# A nanobody interface on a TACK group Trm112 family protein

The nanobody covered a surface of the target, a Trm112 family protein from the TACK group, made of neighboring strands, a helical segment and nearby loops. Basic side chains lay beside aromatic and aliphatic ones across this surface. All structures and binding effects were predicted by computer, and none was measured.

Target sequence: MKYPTVDIIACPTCKYYPLNLKVFRETKVRAPSVTRKPFCEIFCALHNKYVIELTHIDCEECLTHDIVWGILCCPNCKEYYPIILGVPIMYPPYLRQNLRIKALLNIFTRKFRLDLANILCNT

Starting nanobody: DVQLVESGGGLVQPGGSLRLSCAASGRTISGENVGWFRQAPGKEREFVVAILGRDFKLDAVSLEGRFTISRDNAKNTVYLQINSLRPEDTAVYYCASEGEDPFGPVGSPEGYDYWGQGTLVTVSS

Structure prediction before any mutation:
Amino acid sequence: MKYPTVDIIACPTCKYYPLNLKVFRETKVRAPSVTRKPFCEIFCALHNKYVIELTHIDCEECLTHDIVWGILCCPNCKEYYPIILGVPIMYPPYLRQNLRIKALLNIFTRKFRLDLANILCNT
Amino acid sequence: DVQLVESGGGLVQPGGSLRLSCAASGRTISGENVGWFRQAPGKEREFVVAILGRDFKLDAVSLEGRFTISRDNAKNTVYLQINSLRPEDTAVYYCASEGEDPFGPVGSPEGYDYWGQGTLVTVSS
């Protein structure tokens, strides 16, 4: 997942924007050329600020990051959405009873423990 | 060659504080999961605290927040601040770095590929 993904997503449960991103692991990758700065329209997740508040923008550096593990937290409804091997799991709670979704989320829970995820989003 | 070297262990009185260091070489540990573990005589290695990614911290609930991890990326070094030391904190303290396996559990030794030799902390009366 790239930091600019936060610019274009909202909470799938309550539609709140922007979500809070917490990064647990990332890798450095070769980024494409950036022809537009700011690259994001509304929210810069790299700096955790709205684009209109930025005085310094490094979108080329931003796009060299690839988020492997992390969590997206809704500050409104407190729901969490894990990032598993670069894929944000954007399912609201009522879809998580599906056995395939539960198995996917168990990968995250086994690695980081579920109780820790609840703590992360209530801060 | 990847090498982790712990330092800062020693003899401390109860209620004291100590800062341990873990210097890494052969690998940049910034952005990686780094954990501190400890092993008391006759016991298994136990999880103390970890730093995930840039600055996200996880600690063992049973340690009541007395252990604080930090990272200095310019020095490729991770620190463990131990406060309010108790005799039961007497152990060899190890730092460990997560390697290439993305699935290893953060709170268990199996989640870490690289280990230091350890530094002894002794808390006496």
């Amino acid at each position: 997942m790239k930091y600019p993904t936060v610019d274009i997503i909202a909470c799938p449960t309550c539609k709140y924007y922007p979500l809070n991103l917490k990064v647990f692991r990332e890798t450095k990758v070769r980024a494409p050329s950036v022809t537009r700065k700011p690259f994001c329209e509304i929210f810069c997740a790299l700096h955790n600020k709205y684009v209109i508040e930025l005085t310094h923008i490094d979108c080329e550096e931003c796009l060299t990051h690839d988020i492997v593990w992390g969590i997206l937290c809704c500050p409104n409804c407190k729901e969490y959405y894990p990032i598993i091997l670069g894929v944000p799991i954007m399912y609201p709670p009522y879809l998580r009873q599906n056995l395939r979704i539960k198995a996917l989320l168990n990968i995250f829970t086994r690695k980081f423990r579920l109780d820790l995820a609840n703590i992360l989003c209530n801060t | 060659d990847v090498q982790l070297v712990e330092s800062g262990g020693g003899l401390v009185q109860p209620g004291g504080s100590l800062r341990l260091s873990c210097a890494a070489s052969g690998r940049t540990i910034s952005g990686e999961n780094v954990g501190w573990f400890r092993q008391a005589p006759g016991k298994e290695r136990e999880f103390v605290v970890a730093i995930l990614g840039r600055d996200f911290k996880l600690d063992a609930v049973s340690l009541e927040g007395r252990f604080t991890i930090s990272r200095d990326n310019a020095k490729n070094t991770v620190y463990l601040q131990i406060n309010s030391l108790r005799p039961e904190d007497t152990a060899v303290y190890y730092c460990a770095s997560e390697g290439e396996d993305p699935f290893g559990p953060v709170g268990s030794p199996e989640g870490y590929d690289y280990w230091g030799q350890g530094t002894l902390v002794t808390v006496s009366s």

Residues are numbered sequentially along each chain, not by an antibody scheme. Every substitution was in the binder, and each trial was built on and compared with the running best.

## CDR1 and CDR3 beside target R25 and K111

In trial 1, the E32R variant, modelled with the target, was seemingly a weaker binder. The CDR1 glutamate had only grazed target R25, and the variant could not be placed reliably. Putting a positive charge beside R25 may have caused repulsion.

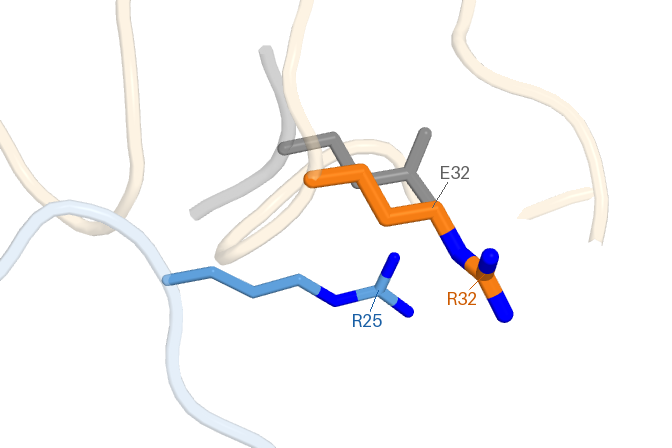
E32R near target R25, with the old side chain in gray, the new one in orange and target residues in blue. Only one of the repeated predictions is pictured each time, with dashes for its possible hydrogen bonds; the description keeps to bonds found in a majority of the models.

Trial 2 compared E98W with the running best, and the computed outcome was strongly negative for binding. This CDR3 glutamate had formed salt bridges with target R25 and K111, and no dependable pose emerged without it. Tryptophan probably added bulk while leaving both charges without their partner.

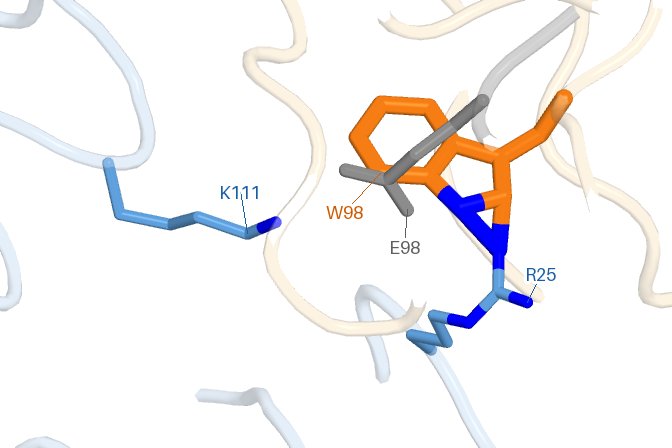
E98W with target R25 and K111.

Trial 3 combined T28S, G31T and P102L, which together improved predicted binding and became the running best. In CDR1, position 28 made no lasting contact either way, while position 31 shifted its light touch from target F24 and R25 to R25 and E26. In CDR3, leucine kept the proline's backbone hydrogen bonds to target W69 and K111 and added packing against R25, although binder F103 lost target I107. The new packing may have helped, but no substitution was tested alone.

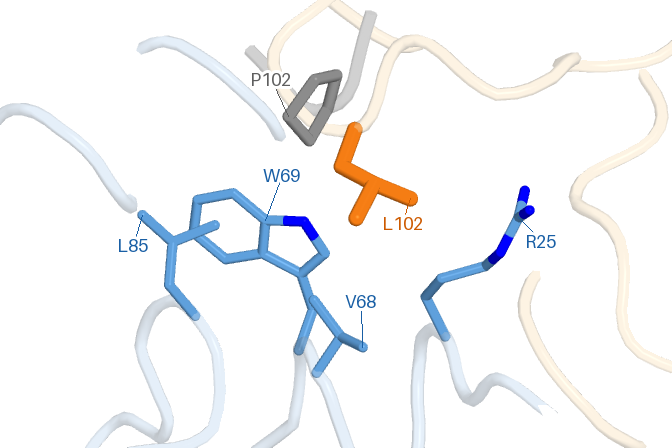
P102L with target R25, V68, W69 and L85.

G104Q was evaluated in trial 4, and the predicted effect on binding was neutral, so it was not kept. Both residues hydrogen-bonded to target K111 through the CDR3 backbone, which may explain why the side chain mattered little. Binder N33 gained a hydrogen bond to the target F24 backbone, without evident benefit.

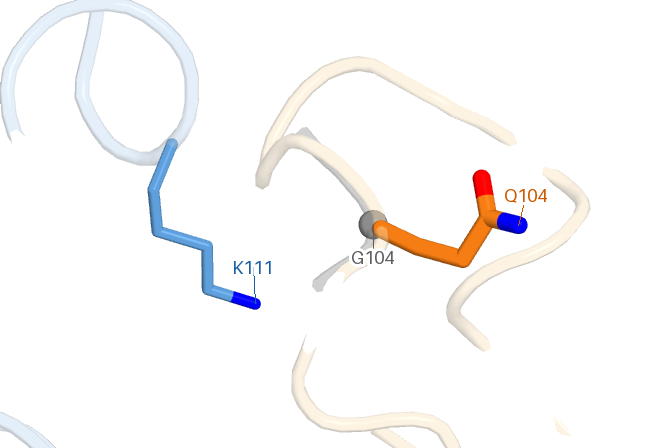
G104Q with target K111.

In trial 5, the modelled L102G, P105N and V106P variant appeared to be a much weaker binder. Its pose was uncertain. Glycine removed the side chain that had rested on target R25, and asparagine replaced a proline that brushed R110 and K111. Binder V106 had paired its backbone with target K111 and packed against F112. Proline lacks an amide hydrogen and could have disrupted that pairing, though any of the three might have distorted CDR3.

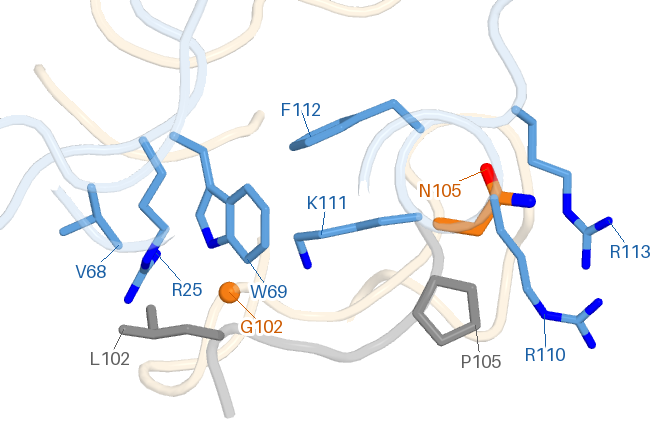
L102G and P105N with target R25, V68, W69 and R110 to R113.

For T31D, L102P and P105Y in trial 6, the computed outcome was strongly negative for binding. No reliable pose was found. Aspartate put a negative charge near target E26, proline removed the leucine that lay against R25, and tyrosine added bulk near R110 and K111. The starting design had tolerated P102, so that reversion alone seemed an unlikely cause.

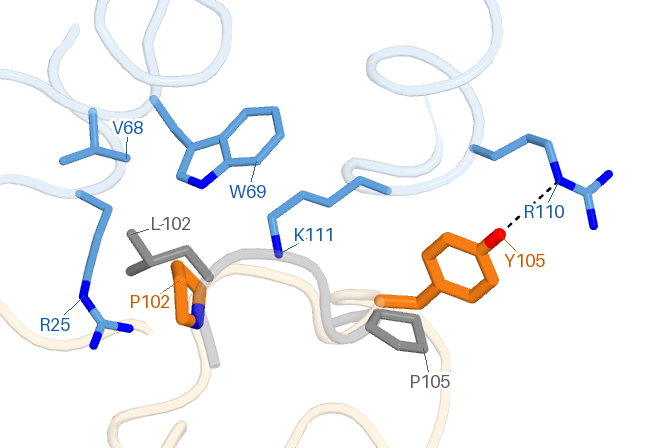
L102P and P105Y with target R25, V68, W69, R110 and K111.

## CDR2 and the surface around target F24

Trial 7 introduced R54Y, which was predicted to worsen binding greatly. The arginine had made only glancing contact with target V23 and L46, and the variant had no trustworthy pose. These contacts did not explain so large a loss.

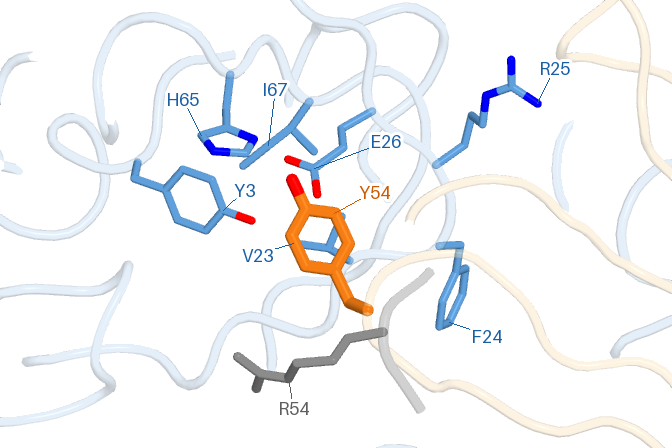
R54Y laid onto the earlier design's pose, with target residues including Y3 and V23 to E26.

L52S was assessed in trial 8, and the computed call was neutral. Leucine had lain against target F24 and F112, whereas the smaller serine reached only F24. Elsewhere, binder E32 packed against target R25 and binder R54 hydrogen-bonded to target Y3, while binder R27 came close to the like-charged R25. These shifts may have cancelled out, and leucine was retained.

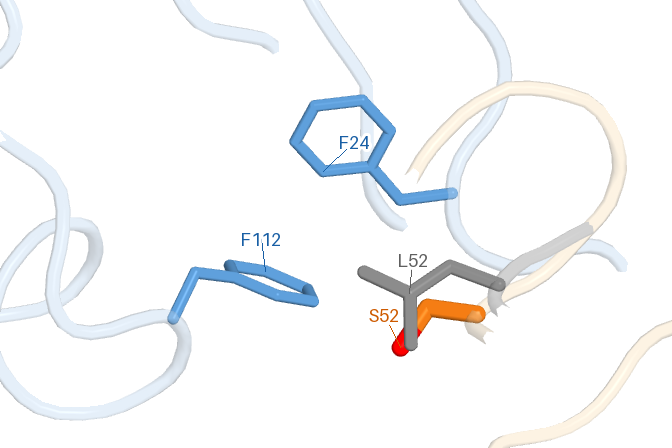
L52S with target F24 and F112.

In trial 9, the F56I variant was seemingly a stronger binder in the model, and it became the running best. Isoleucine preserved the packing against target F24 and L120 and also reached K22. A compact, branched side chain may have fitted this hydrophobic patch better than a ring.

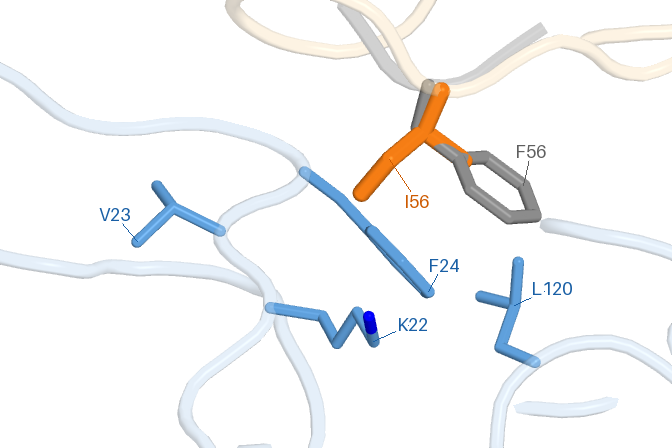
F56I with target K22, V23, F24 and L120.

## The three loops between the target strand and F112

Trial 10 set N33I against the running best, and the computed outcome was positive for binding. Asparagine had only skimmed target F24, R25 and F112, whereas isoleucine packed against R25 and F112. A nonpolar group probably suited the aromatic ring and the arginine's aliphatic stem. Binder T31 gained hydrogen bonds to the target E26 backbone, while binder I56 lost target K22. N33I was carried forward.

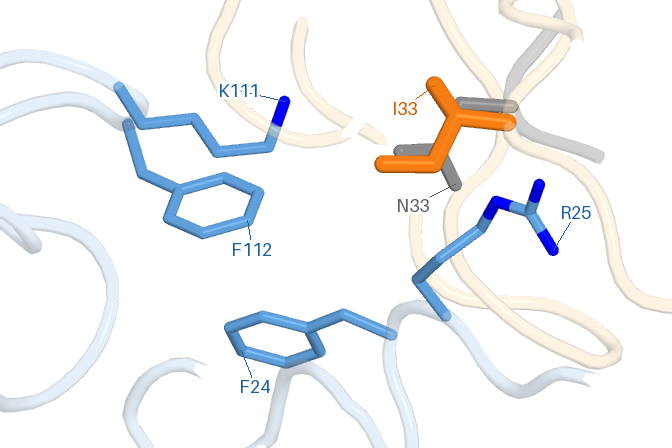
N33I with target F24, R25, K111 and F112.

Trial 11 joined L52F, K57V and V106W, which sharply worsened predicted binding. Position 52 kept target F24 and F112, and position 57 lost a marginal contact with L116. Tryptophan still touched F112 and hydrogen-bonded to the K111 backbone, but lacked valine's backbone-to-backbone pairing and packing with K111. Binder I56 regained target K22, but I33 lost R25, and L58 and D59 each lost a contact with R113. Two larger rings near F112 may have crowded the interface.

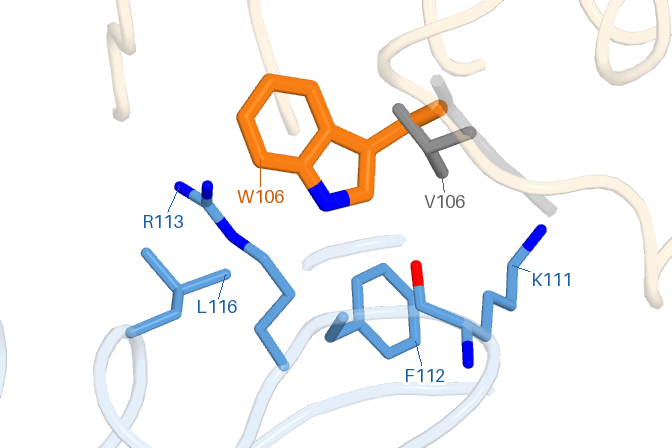
V106W with target K111, F112, R113 and L116.

T31I, L52F and L102I were evaluated together in trial 12, and the prediction for binding was strongly unfavorable. Binder I31 still lay against target E26 but lost threonine's hydrogen bonds to R25 and E26 and its packing against K28. Binder I102 kept target V68 and its backbone bonds but lost R25. Although F52 added target L116, binder D59 and V61 let go of R113. The missing polar contacts plausibly contributed, but the effects could not be separated.

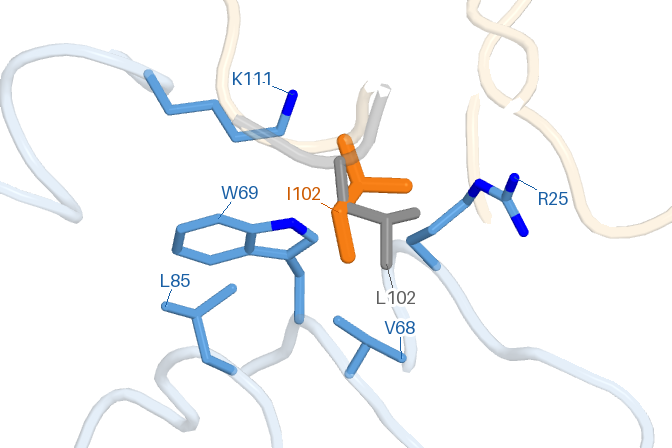
L102I with target R25, V68, W69, L85 and K111.

In trial 13, the modelled E32T, L102R and G104N variant was seemingly no different as a binder and was set aside. Threonine touched target R25 more lightly than glutamate had. Arginine lost target R25, V68 and W69, but positions 102 and 104 both kept their backbone bonds to K111. Binder F103 regained target I107, while T31 lost its bond to R25. The contacts did not explain why these losses cost so little.

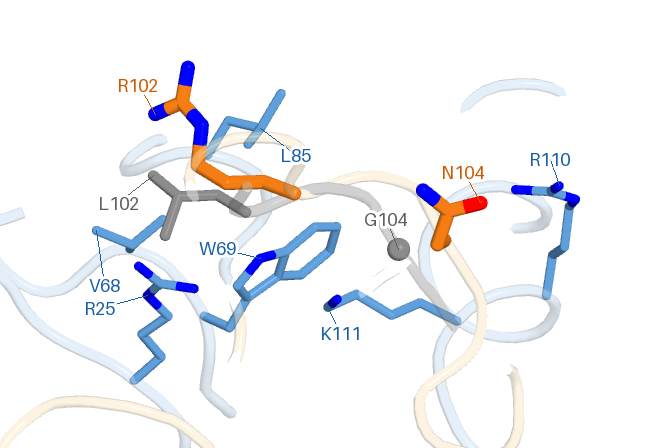
L102R and G104N with target R25, V68, W69, L85, R110 and K111.

For I33D in trial 14, the computed outcome was strongly negative for binding. Aspartate gave up the packing against target R25 and F112 and merely brushed F24 and R25. Binder T31, E32 and V61 also lost contacts, though F103 gained target I107. Despite the nearby positive charges, this position appeared to favor nonpolar packing over an acid.

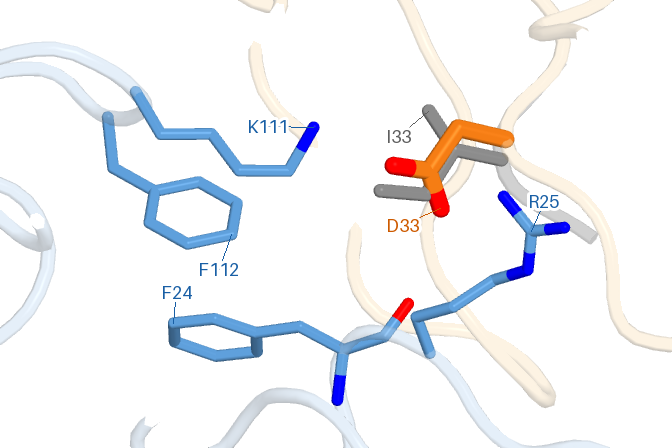
I33D with target F24, R25, K111 and F112.

## CDR2 and CDR3 along the target strand and K111

Trial 15 brought together L52V, E98Q and V106T, which worsened predicted binding. Valine kept target F24 and F112. Threonine retained the backbone pairing with K111 and traded packing against it for another hydrogen bond. Glutamine replaced both salt bridges with a hydrogen bond to K111. Binder L102 gained target T27, but binder T31 lost its hold on E26. As in trial 2, the lost charge at position 98 was a likely factor, though here it was not isolated.

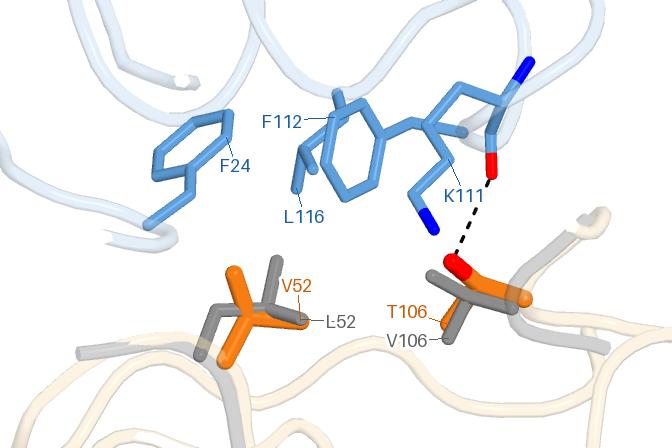
L52V and V106T with target F24, K111, F112 and L116.

G53D was evaluated in trial 16, and the computed call on binding was strongly unfavorable. Aspartate kept the glycine's backbone pairing with target F24 and added packing against V23, F24 and E26, but brought its charge close to that of E26. Binder R54 gained a hydrogen bond to target Y3, while D59 and V61 lost R113. Repulsion and crowding probably outweighed the added contact.

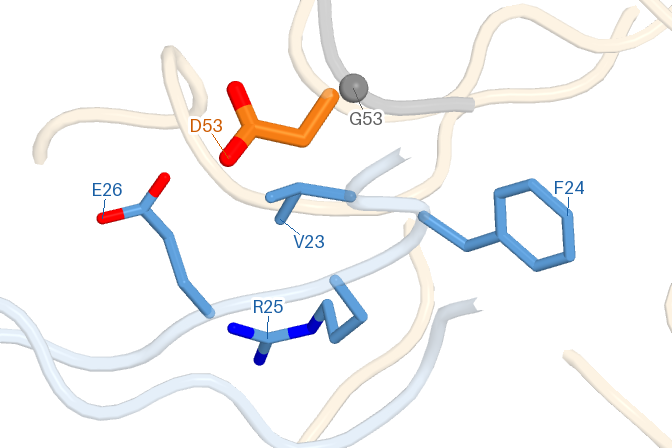
G53D with target V23, F24, R25 and E26.

In trial 17, the L52F, I56F and L102Y variant was seemingly a weaker binder in the model. The rings touched more of the target: F52 added L116, F56 added K22, and Y102 exchanged R25 for T27 and L85. However, binder T31 lost hydrogen bonds to target R25 and E26, and binder D59 lost its salt bridge with R113. The bulk may have displaced these polar contacts, and I56F also undid the substitution favored in trial 9.

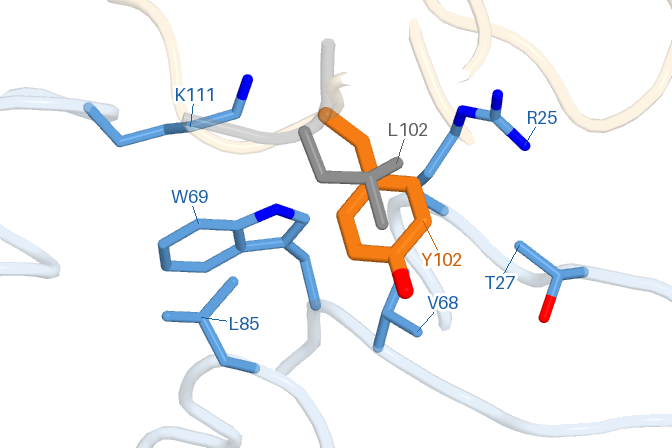
L102Y with target R25, T27, V68, W69, L85 and K111.

## The interface as a whole

The best design came from trial 10 and carried T28S, G31T, N33I, F56I and P102L. It was predicted to bind far better than the starting nanobody, with a confidently modelled interface.

Final nanobody: DVQLVESGGGLVQPGGSLRLSCAASGRSISTEIVGWFRQAPGKEREFVVAILGRDIKLDAVSLEGRFTISRDNAKNTVYLQINSLRPEDTAVYYCASEGEDLFGPVGSPEGYDYWGQGTLVTVSS

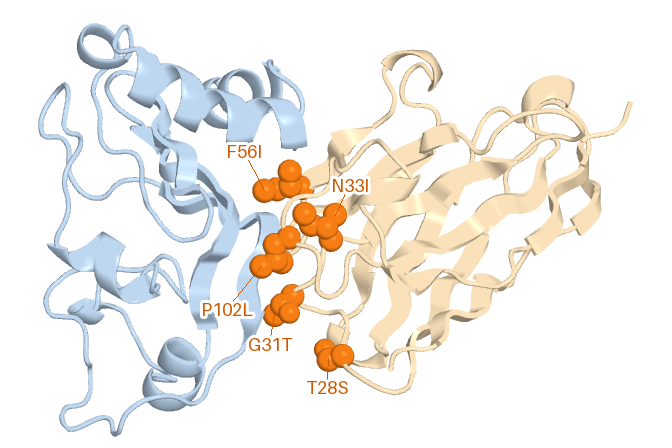
The final complex, with the target in pale blue, the binder in pale orange and side chains that differ from the start as orange spheres.

The predictions favored an acid at binder position 98, bridging target R25 and K111, and medium-sized aliphatic side chains on the hydrophobic surface: binder I33 against target R25 and F112, and binder I56 against target F24 and L120. Binder L102, against target R25 and V68, and T31, hydrogen-bonded to target R25 and E26, were supported only as part of a combined change.

The favored design also relied on backbone bonds, from binder G53 to target F24 and from binder L102, G104 and V106 to target K111. Binder L58, D59 and V61 held target R113, and contacts there were lost in several variants predicted to be weaker. Position 104 tolerated polar side chains, and position 52 tolerated serine.

The predictions argued against arginine at binder position 32, aspartate at 33 or 53, tyrosine at 54 and loss of the charge at 98. Combinations that put aromatic rings at 52, 102, 105 or 106, or proline at 106, also fared poorly. Overall, they favored compact packing that preserved the salt bridges and backbone pairing.